A phenylalanine on a helix, flanked by aliphatic side chains with arginines nearby, marked the site on this target, a glycosyltransferase subfamily 4-like N-terminal domain-containing protein from Pseudomonadota.

Target sequence: MRLALVRQRYSAYGGAERFIERALGALGGQGVAVTVLAREWIGDPGGLVRCDPFYVGRLWRDWGFARAVCREIARRPFDLVQSHERIDCCDIYRAGDGVHAQWLENRRAALGPLRRFGLALNPYHRYVLAAERRVFASPRLRAVICNSRMVRDEIRARSSSTTASIPRRFIRGCARRIARR

Starting minibinder, 63 residues: RRRRRDADEDDEDEEVIQWLRALIYVLEEKLRRNANRKDSRAQQRFMRRVIRVLRKAIRKFLQ

The predicted pose of the binder on its target:
């Protein structure tokens, strides 16, 4: 079984990343090959494929990474691809930053007309919205990890109100963990 | 109230737990779809072992 984990930056100094490294080691002992696709890491995650194309600014950074990663995934088929980034070549997407379309709606409500116009023209926000739409519309997408019940409900509401493919799979158990903290 | 952590640290912990639970969910779904297939019994046993390892890892993290 070949798994891919996609994240732009990976650091062993984070408590979460150290736990991932231990879990990857345990999986390796069971014959599960895990590949990390990232720009940069601190530590040794094992099984790294470096995807660090040149960039200037956030738009080029995110677009270039997404393009490089999906190219690698097309060249090296995996059984499952989990991504923390908005890419349309993954099976599992973690909505860690929530739904960007909802964030923009909330921000627009707090702004005057001139600033709303400037927000609408922001090329980075336009890119993120387009990438997010492609992720949720992707036929490859099997599951979305929601970091809160609010994010899950936002994704469901937007999926129900469009003509589009409804994400068939939400990880409900993951959302319940947040409510207990 | 439970043990307090920084907001960034709590987000990282939840992220990893969610990742492992998502993997368990997808493996369990594959097992359900293939439950009656006799030619995949070795794969089914393998996936059950992987699920057990992942559940153990989550328990250790939560301790």
């Amino acid at each position: 079984m070949r798994l891919a984990l996609v994240r732009q930056r990976y650091s062993a100094y984070g408590g979460a990343e150290r736990f991932i490294e231990r879990a990857l080691g345990a999986l390796g002992g069971q014959g599960v090959a895990v590949t990390v696709l990232a720009r940069e890491w601190i530590g040794d995650p094992g099984g790294l494929v470096r995807c660090d194309p040149f960039y200037v600014g956030r738009l080029w950074r995110d677009w270039g990474f997404a393009r490089a990663v999906c190219r690698e995934i097309a060249r090296r088929p995996f059984d499952l691809v989990q991504s923390h980034e908005r890419i349309d070549c993954c099976d599992i997407y973690r909505a860690g930053d929530g739904v960007h379309a909802q964030w923009l709606e909330n921000r627009r409500a707090a702004l005057g007309p001139l600033r709303r116009f400037g927000l609408a023209l922001n090329p980075y926000h336009r890119y993120v919205l387009a990438a997010e739409r492609r992720v949720f519309a992707s036929p490859r997408l099997r599951a979305v990890i929601c970091n809160s019940r609010m994010v899950r409900d936002e994704i469901r509401a937007r999926s129900s109100s469009t003509t589009a493919s409804i994400p068939r799979r939400f990880i409900r158990g993951c959302a319940r963990r947040i409510a207990r903290r | 109230r439970r043990r307090r952590r920084d907001a960034d640290e709590d987000d990282e912990d939840e992220e990893v737990i969610q990742w492992l639970r998502a993997l368990i969910y997808v493996l369990e779904e594959k097992l359900r779809r293939n439950a009656n297939r006799k030619d995949s019994r070795a794969q089914q046993r393998f996936m059950r072992r992987v699920i057990r390892v992942l559940r153990k890892a989550i328990r250790k993290f939560l301790q």

Every structure and binding verdict here came from computation, not experiment.

That phenylalanine, the target's Phe19, met Val16 and Leu20 on the binder's first helix and Ala57 and Phe61 on its second. The first helix also lay across the target's strand residues Leu80, Ile92 and Ile145. Each round mutated the best design so far, called the reference.

Round 1 combined Q18A, Q43R, F46V and A57Q. Binder Gln18 had rested on target Ile145 and Cys174, Phe46 on target Met1, Gly31 and Val32, and Ala57 on target Phe19, while Gln43 had no lasting partner. By the model, the variant was more likely to bind, and it became the reference. In a shifted pose, the new Arg43 formed a salt bridge with target Asp79 and Gln57 reached target Phe19 and Ala23, while Ala18 and Val46 only grazed the surface. The added contacts may have outweighed the lost packing, but no mutation was tested alone.

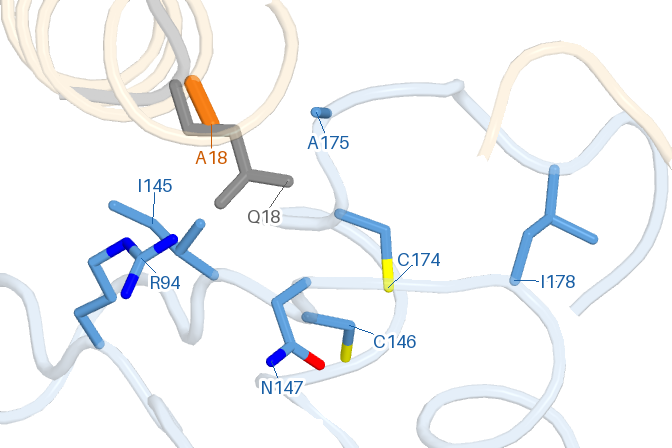
Q18A near target Ile145 and Cys174, with the old side chain gray, the new one orange and target residues blue. In every panel, a dashed line is a polar contact in that particular model; only those that persist from model to model count as bonds in the text.

Round 2 tried E15D, R43H, R49N and Q57V. Binder Glu15 and Arg43 had paired with target Arg94 and Asp79, Arg49 had hydrogen-bonded to the backbone of target Gln30, and Gln57 had touched target Phe19 and Ala23. The modelled likelihood of binding hardly moved, so the reference stayed. Asp15 kept its salt bridge, His43 and Asn49 lost contact, and Val57 met target Ala26. New packing of binder Glu29 against target Arg142 perhaps offset the losses.

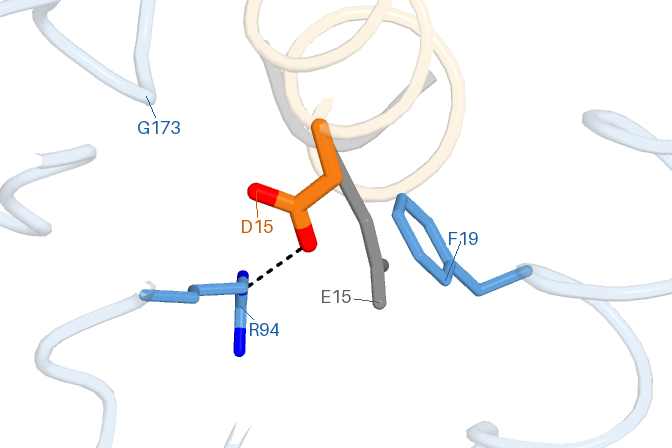
E15D with target Phe19, Arg94 and Gly173, the old binder overlaid on the new pose.

In round 3, E15Q and Y25H replaced the binder's partners for target Arg94 and Ala143. The model found binding about as likely, and neither was kept. The pose moved, with Gln15 hydrogen-bonding to target Arg94 and touching Asn147, and His25 brushing target Arg172. A neutral hydrogen bond could apparently stand in for the salt bridge in this setting.

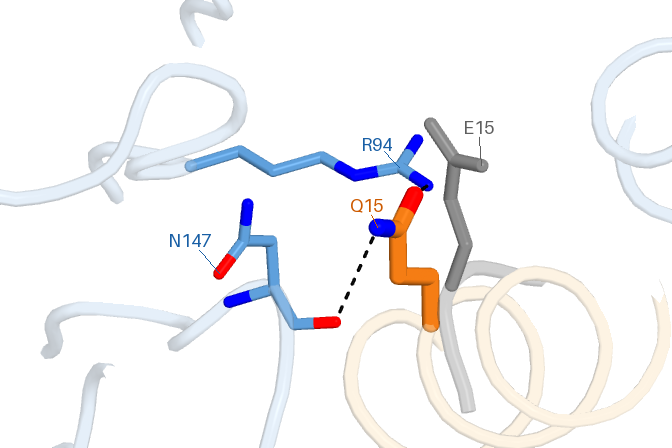
E15Q beside target Arg94 and Asn147.

Round 4 made D6W, at a binder loop position with no stable contact, and R33D, where the binder's arginine sat near target Arg142. Predicted binding was essentially unchanged, as was the reference. Neither new residue engaged the target, and removing the like-charge pairing brought no evident benefit, suggesting that it had cost little.

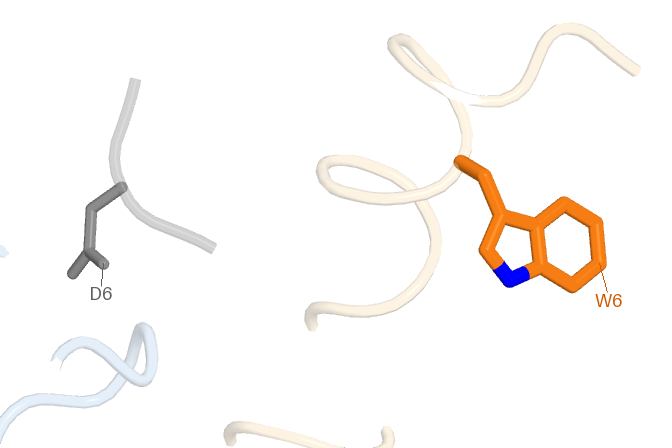
D6W, with the old binder overlaid on the new pose and no target residue near enough to draw.

Round 5 introduced D6N and E28H at two binder positions that had no regular target partner. This variant was about as likely to bind, by the model, and was set aside. The replacements also stayed clear of the target, which probably explained the indifference.

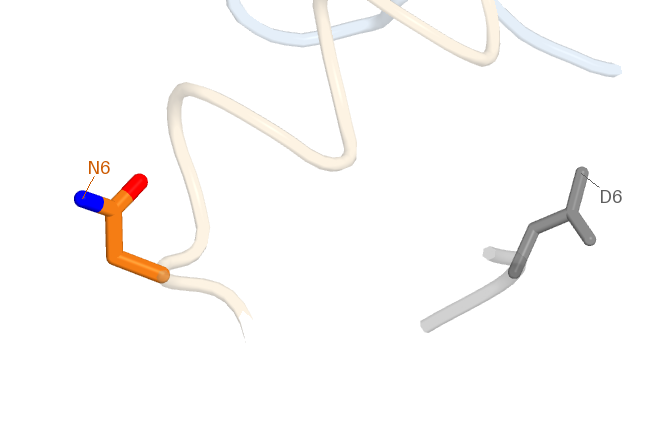
D6N, with the old binder superposed on the new pose and no target residue within drawing range.

Round 6 brought D6S, Y25F, V26N and E29A. Binder Asp6 had been free, Tyr25 had touched target Ala143, Val26 had sat on target Leu80 and Ile92, and Glu29 had paired with target Arg142. The model judged the variant far less likely to bind, and it was dropped. No reliable pose emerged, so there were no new contacts to read. Placing a polar amide on a hydrophobic patch while deleting a salt bridge was a plausible cause.

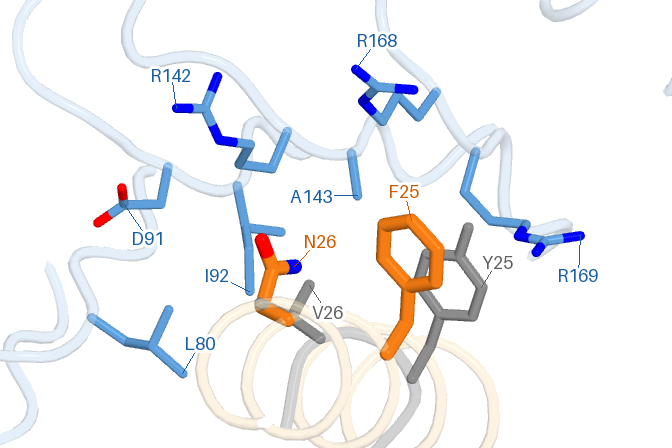
V26N and Y25F with target Leu80, Ile92, Arg142 and Ala143.

Round 7 paired D8Y, at a binder position out of contact, with A18L, where alanine had skimmed target Ile145. Binding was predicted to be about equally likely, leaving the reference in place. Tyr8 found no partner, while Leu18 spread over target Ile145, Ile171, Arg172 and Gly173. The contacts did not explain why this extra packing earned nothing.

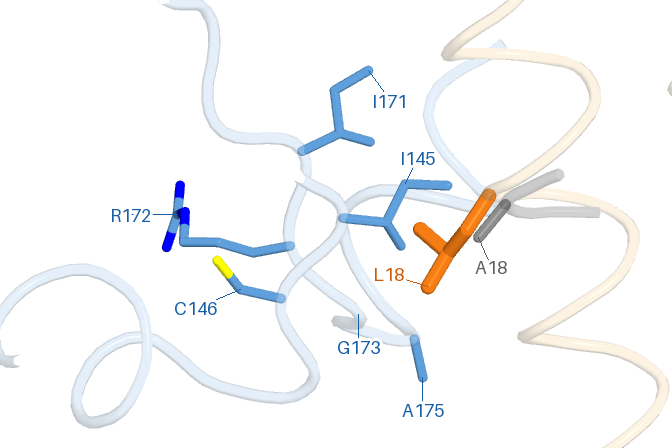
A18L among target Ile145, Ile171, Arg172 and Gly173.

Round 8 made W19Q and R33K. Binder Trp19 had lain against target Arg7, Ile20, His84 and Arg94, hydrogen-bonding to the histidine, and Arg33 had been near target Arg142. The result was far more likely to bind, by the model, and became the reference. Gln19 touched target Phe19 and Ile145 and hydrogen-bonded to target Gln82. As the pose shifted, binder Asp13 and Val16 gained target Arg18, and Glu15 bonded to the backbone of target Cys174. Since Lys33 retained the like-charge pairing, the likelier explanation was that a smaller, polar residue 19 let the helix settle differently, though it was not isolated.

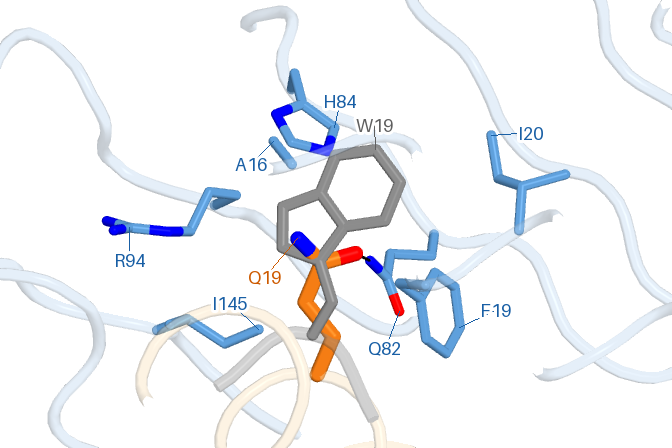
W19Q with target Phe19, Gln82, His84 and Ile145.

Round 9 tested E15F and K33S. Binder Glu15 had touched target Ala16, bridged to Arg94 and bonded to the Cys174 backbone, while Lys33 had neighbored target Arg142. Modelled binding became less likely, and the reference held. In an altered pose, Phe15 lay on target Arg94, Ile145 and Asn147, and Ser33 made no contact. A phenyl ring could supply neither of the carboxylate's polar interactions, which probably mattered more than its packing.

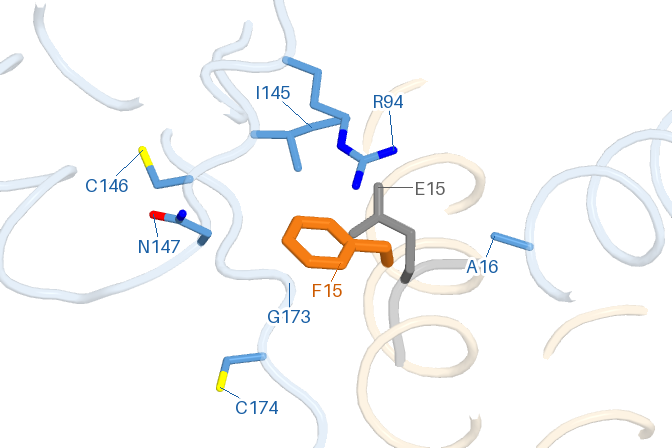
E15F near target Arg94, Ile145, Asn147 and Cys174.

In round 10, R21Y and Y25A changed the binder residues resting on target Ile171 and Arg169. The model rated the pair less likely to bind, so it was discarded. Neither replacement held the target, and binder Asp11, Glu12 and Glu15 lost links to target Cys174 or Arg18. The two original side chains may have braced the helix against the target's strand.

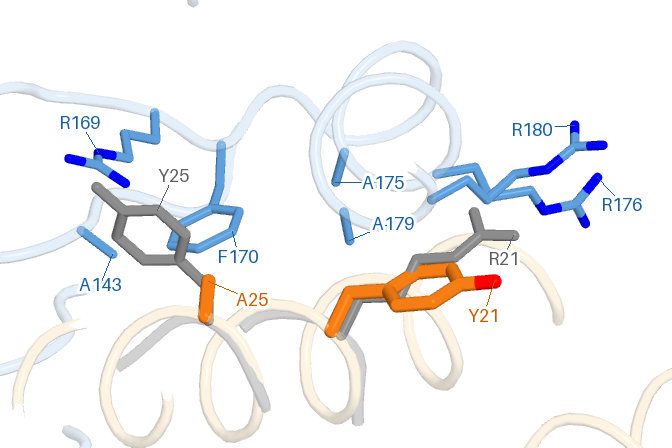
R21Y and Y25A with target Ala143, Arg169 and Phe170.

Round 11 combined D13Y, R21L, V26S and V46L. On the target, the old residues had respectively bridged to Arg18, touched Ile171, covered Leu80 and Ile92, and grazed the area around Met1. Binding was less likely in the prediction, and none was retained. The pose shifted: Tyr13 lost contact and Ser26 kept only target Leu80, although both leucines found packing. As in round 6, a polar residue 26 accompanied a decline, consistent with a need for hydrophobic cover there.

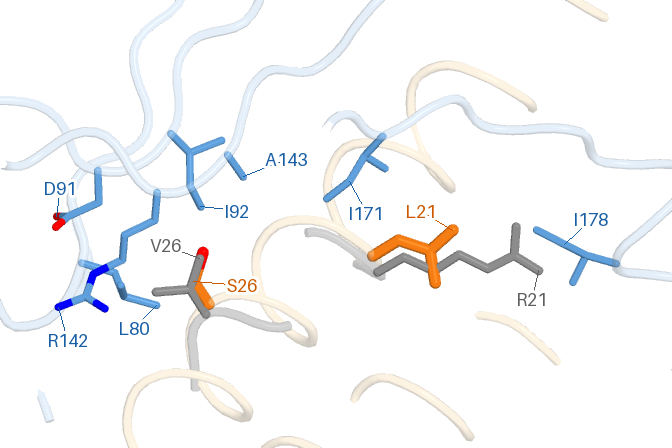
V26S and R21L with target Leu80, Ile92, Ile171 and Ile178.

Round 12 applied Q19H, L23M, Y25H and V50I. Binder Gln19 had bonded to target Gln82, Leu23 had touched target Phe19 and Leu80, Tyr25 target Arg169, and Val50 target Met1 and Leu27. By the model, this design was far less likely to bind, and the reference stood. His19 still bonded to target Gln82, Met23 met target Leu24 and Leu80, and Ile50 added target Val32, but His25 made only glancing contact. The binder moved and lost links to target Arg18 and Cys174, perhaps because the rigid ring at 19 or the weakened support at 25 unseated the helix.

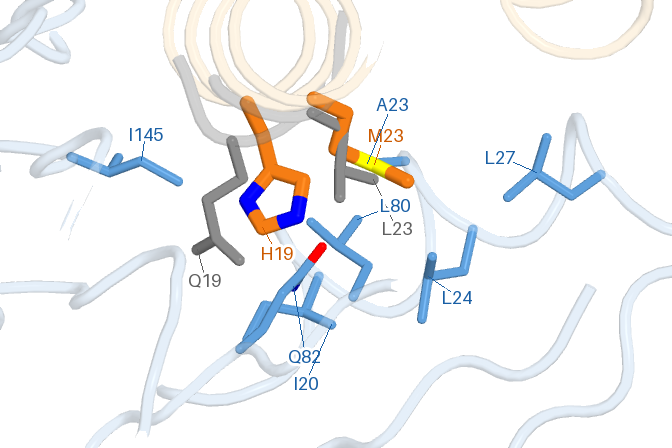
Q19H and L23M among target Ile20, Leu24, Leu80 and Gln82.

Round 13 made E29K and Q57L, where binder Glu29 had paired with target Arg142 and Gln57 had touched target Ala26. The variant came out less likely to bind in the model and was not kept. Lys29 sat near target Arg169, and Leu57 leaned on target Arg22. Exchanging attraction for repulsion along this basic edge was the probable cost.

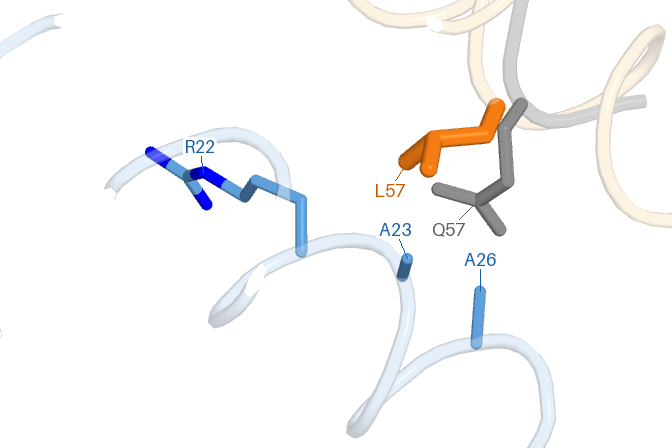
Q57L beside target Arg22, Ala23 and Ala26.

Round 14 used E29A and M47L, altering the same partner of target Arg142 and a binder methionine that lightly touched target Met1. The computed chance of binding fell, and the reference remained. Ala29 had no partner, while Leu47 kept the light touch. Together with round 13, this suggested that the salt bridge itself was valuable, since no repulsion was introduced here.

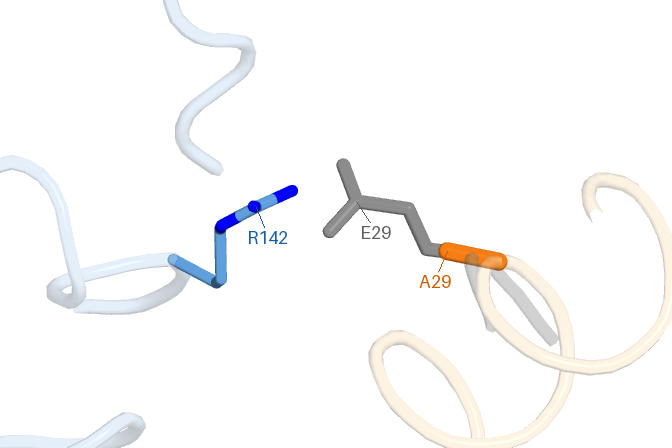
E29A with target Arg142.

Round 15 placed V16N and L20P in the first helix, where Val16 had contacted target Arg18 and Phe19, and Leu20 that same phenylalanine. The model made binding less likely, and both were dropped. Pro20 still touched target Phe19, but Asn16 disengaged, the pose shifted and the salt bridges to target Arg18 disappeared. Lost hydrophobic contact and proline's tendency to disrupt helices could both have contributed.

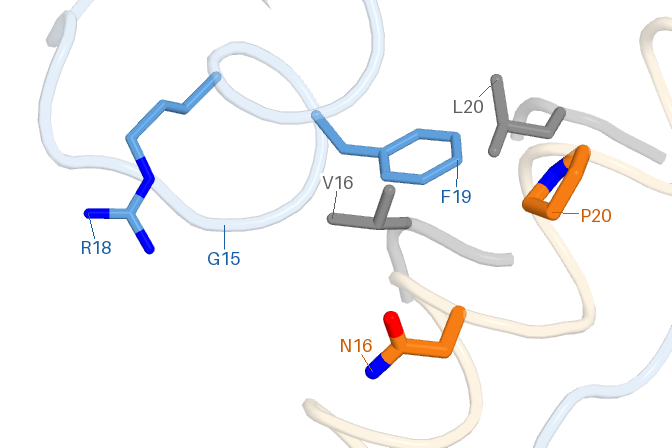
V16N and L20P near target Gly15, Arg18 and Phe19.

Round 16 tried D13A and L23M. Binder Asp13 had bridged to target Arg18, and Leu23 had touched target Phe19 and Leu80. This variant was more likely to bind, by the model, and became the reference. Ala13 made no contact, but Met23 spanned target Leu24, Leu80 and Ile92, and binder Val16 gained target Ala16 and Ile20. Flexible methionine may have fitted this hydrophobic patch better, and alanine may have favored the helix. Its presence in round 12 showed that L23M did not guarantee a gain in other company.

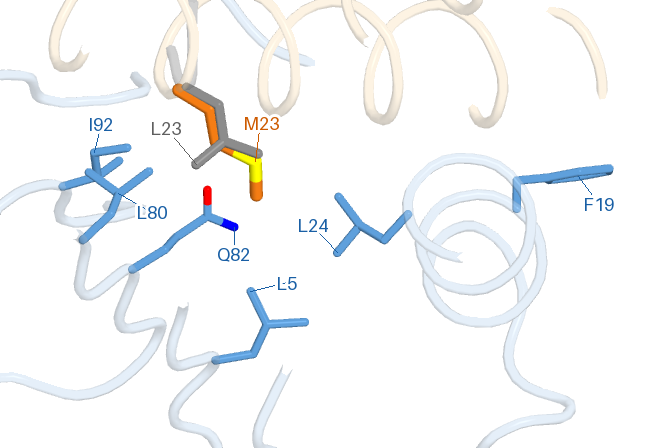
L23M among target Phe19, Leu24, Leu80 and Ile92.

Round 17 joined R4N, at a free binder loop position, to E12D, where glutamate had touched target Gly15 and Phe19. The predicted likelihood of binding stayed level, so the reference was retained. Asn4 remained free, while Asp12 added target Ala16 and a salt bridge to target Arg18. Such a bridge, if exposed to water, might have been worth little.

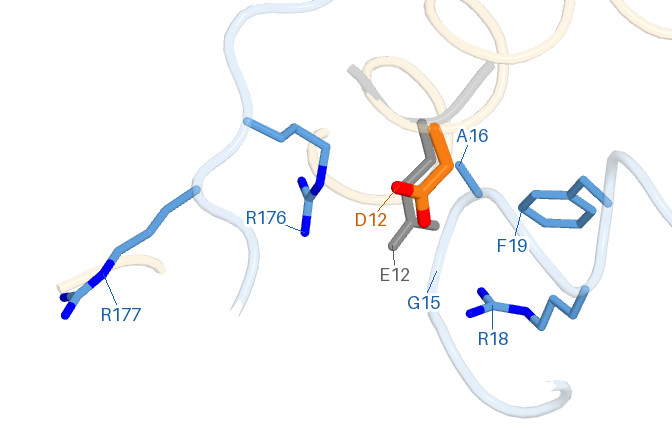
E12D with target Gly15, Ala16, Arg18 and Phe19.

Round 18 coupled R1L, at another binder position without a partner, with E12D, again replacing the glutamate on target Gly15 and Phe19. The model saw binding as about equally likely, and neither was adopted. Leu1 stayed free, and Asp12 added target Ala16 without the salt bridge. Either acid seemed to serve at this position.

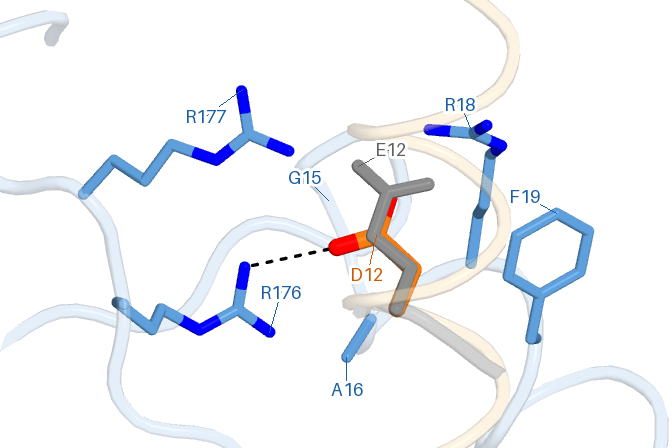
E12D alongside target Gly15, Ala16 and Phe19.

The best design overall came from round 16 and carried D13A, Q18A, W19Q, L23M, R33K, Q43R, F46V and A57Q. By the model, it was far more likely to bind than the start, and its interface was predicted with confidence.

Final sequence: RRRRRDADEDDEAEEVIAQLRAMIYVLEEKLRKNANRKDSRARQRVMRRVIRVLRKQIRKFLQ

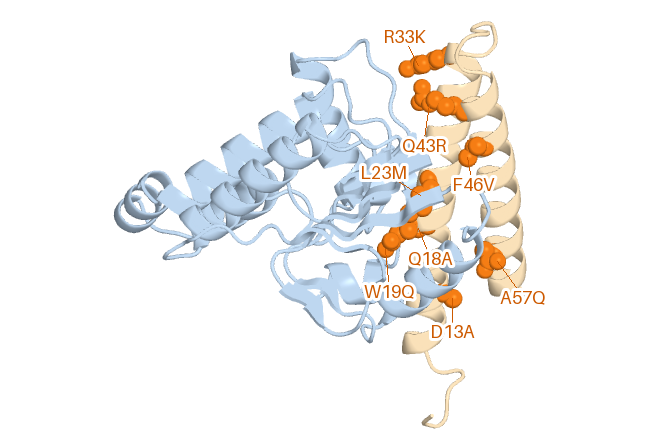
The whole final complex, with the target pale blue, the binder pale orange and side chains that differ from the start as orange spheres.

The predictions favored a first helix with a hydrophobic face: Val16 on target Ala16, Phe19 and Ile20, Ala22 on target Ile92 and Ile145, and Met23 and Val26 over target Leu80 and Ile92. Within that face, they preferred designs with Gln19, bonded to target Gln82, to those with tryptophan or histidine. Around it, they favored a polar residue 15 for target Arg94, Tyr25 against target Arg169 and an acidic residue 29 for target Arg142. The second helix added hydrophobic cover for target Met1, Leu27 and Phe19 through Val50, Val53 and Phe61, with Arg43 facing target Asp79.

Mutations at the binder's loop positions 1, 4 and 6 showed no predicted benefit. The changes to avoid, all inferred from grouped mutations, were polar residues at binder positions 16 and 26, proline at 20, phenylalanine at 15, replacing Arg21 and Tyr25 together, and losing the negative charge at 29.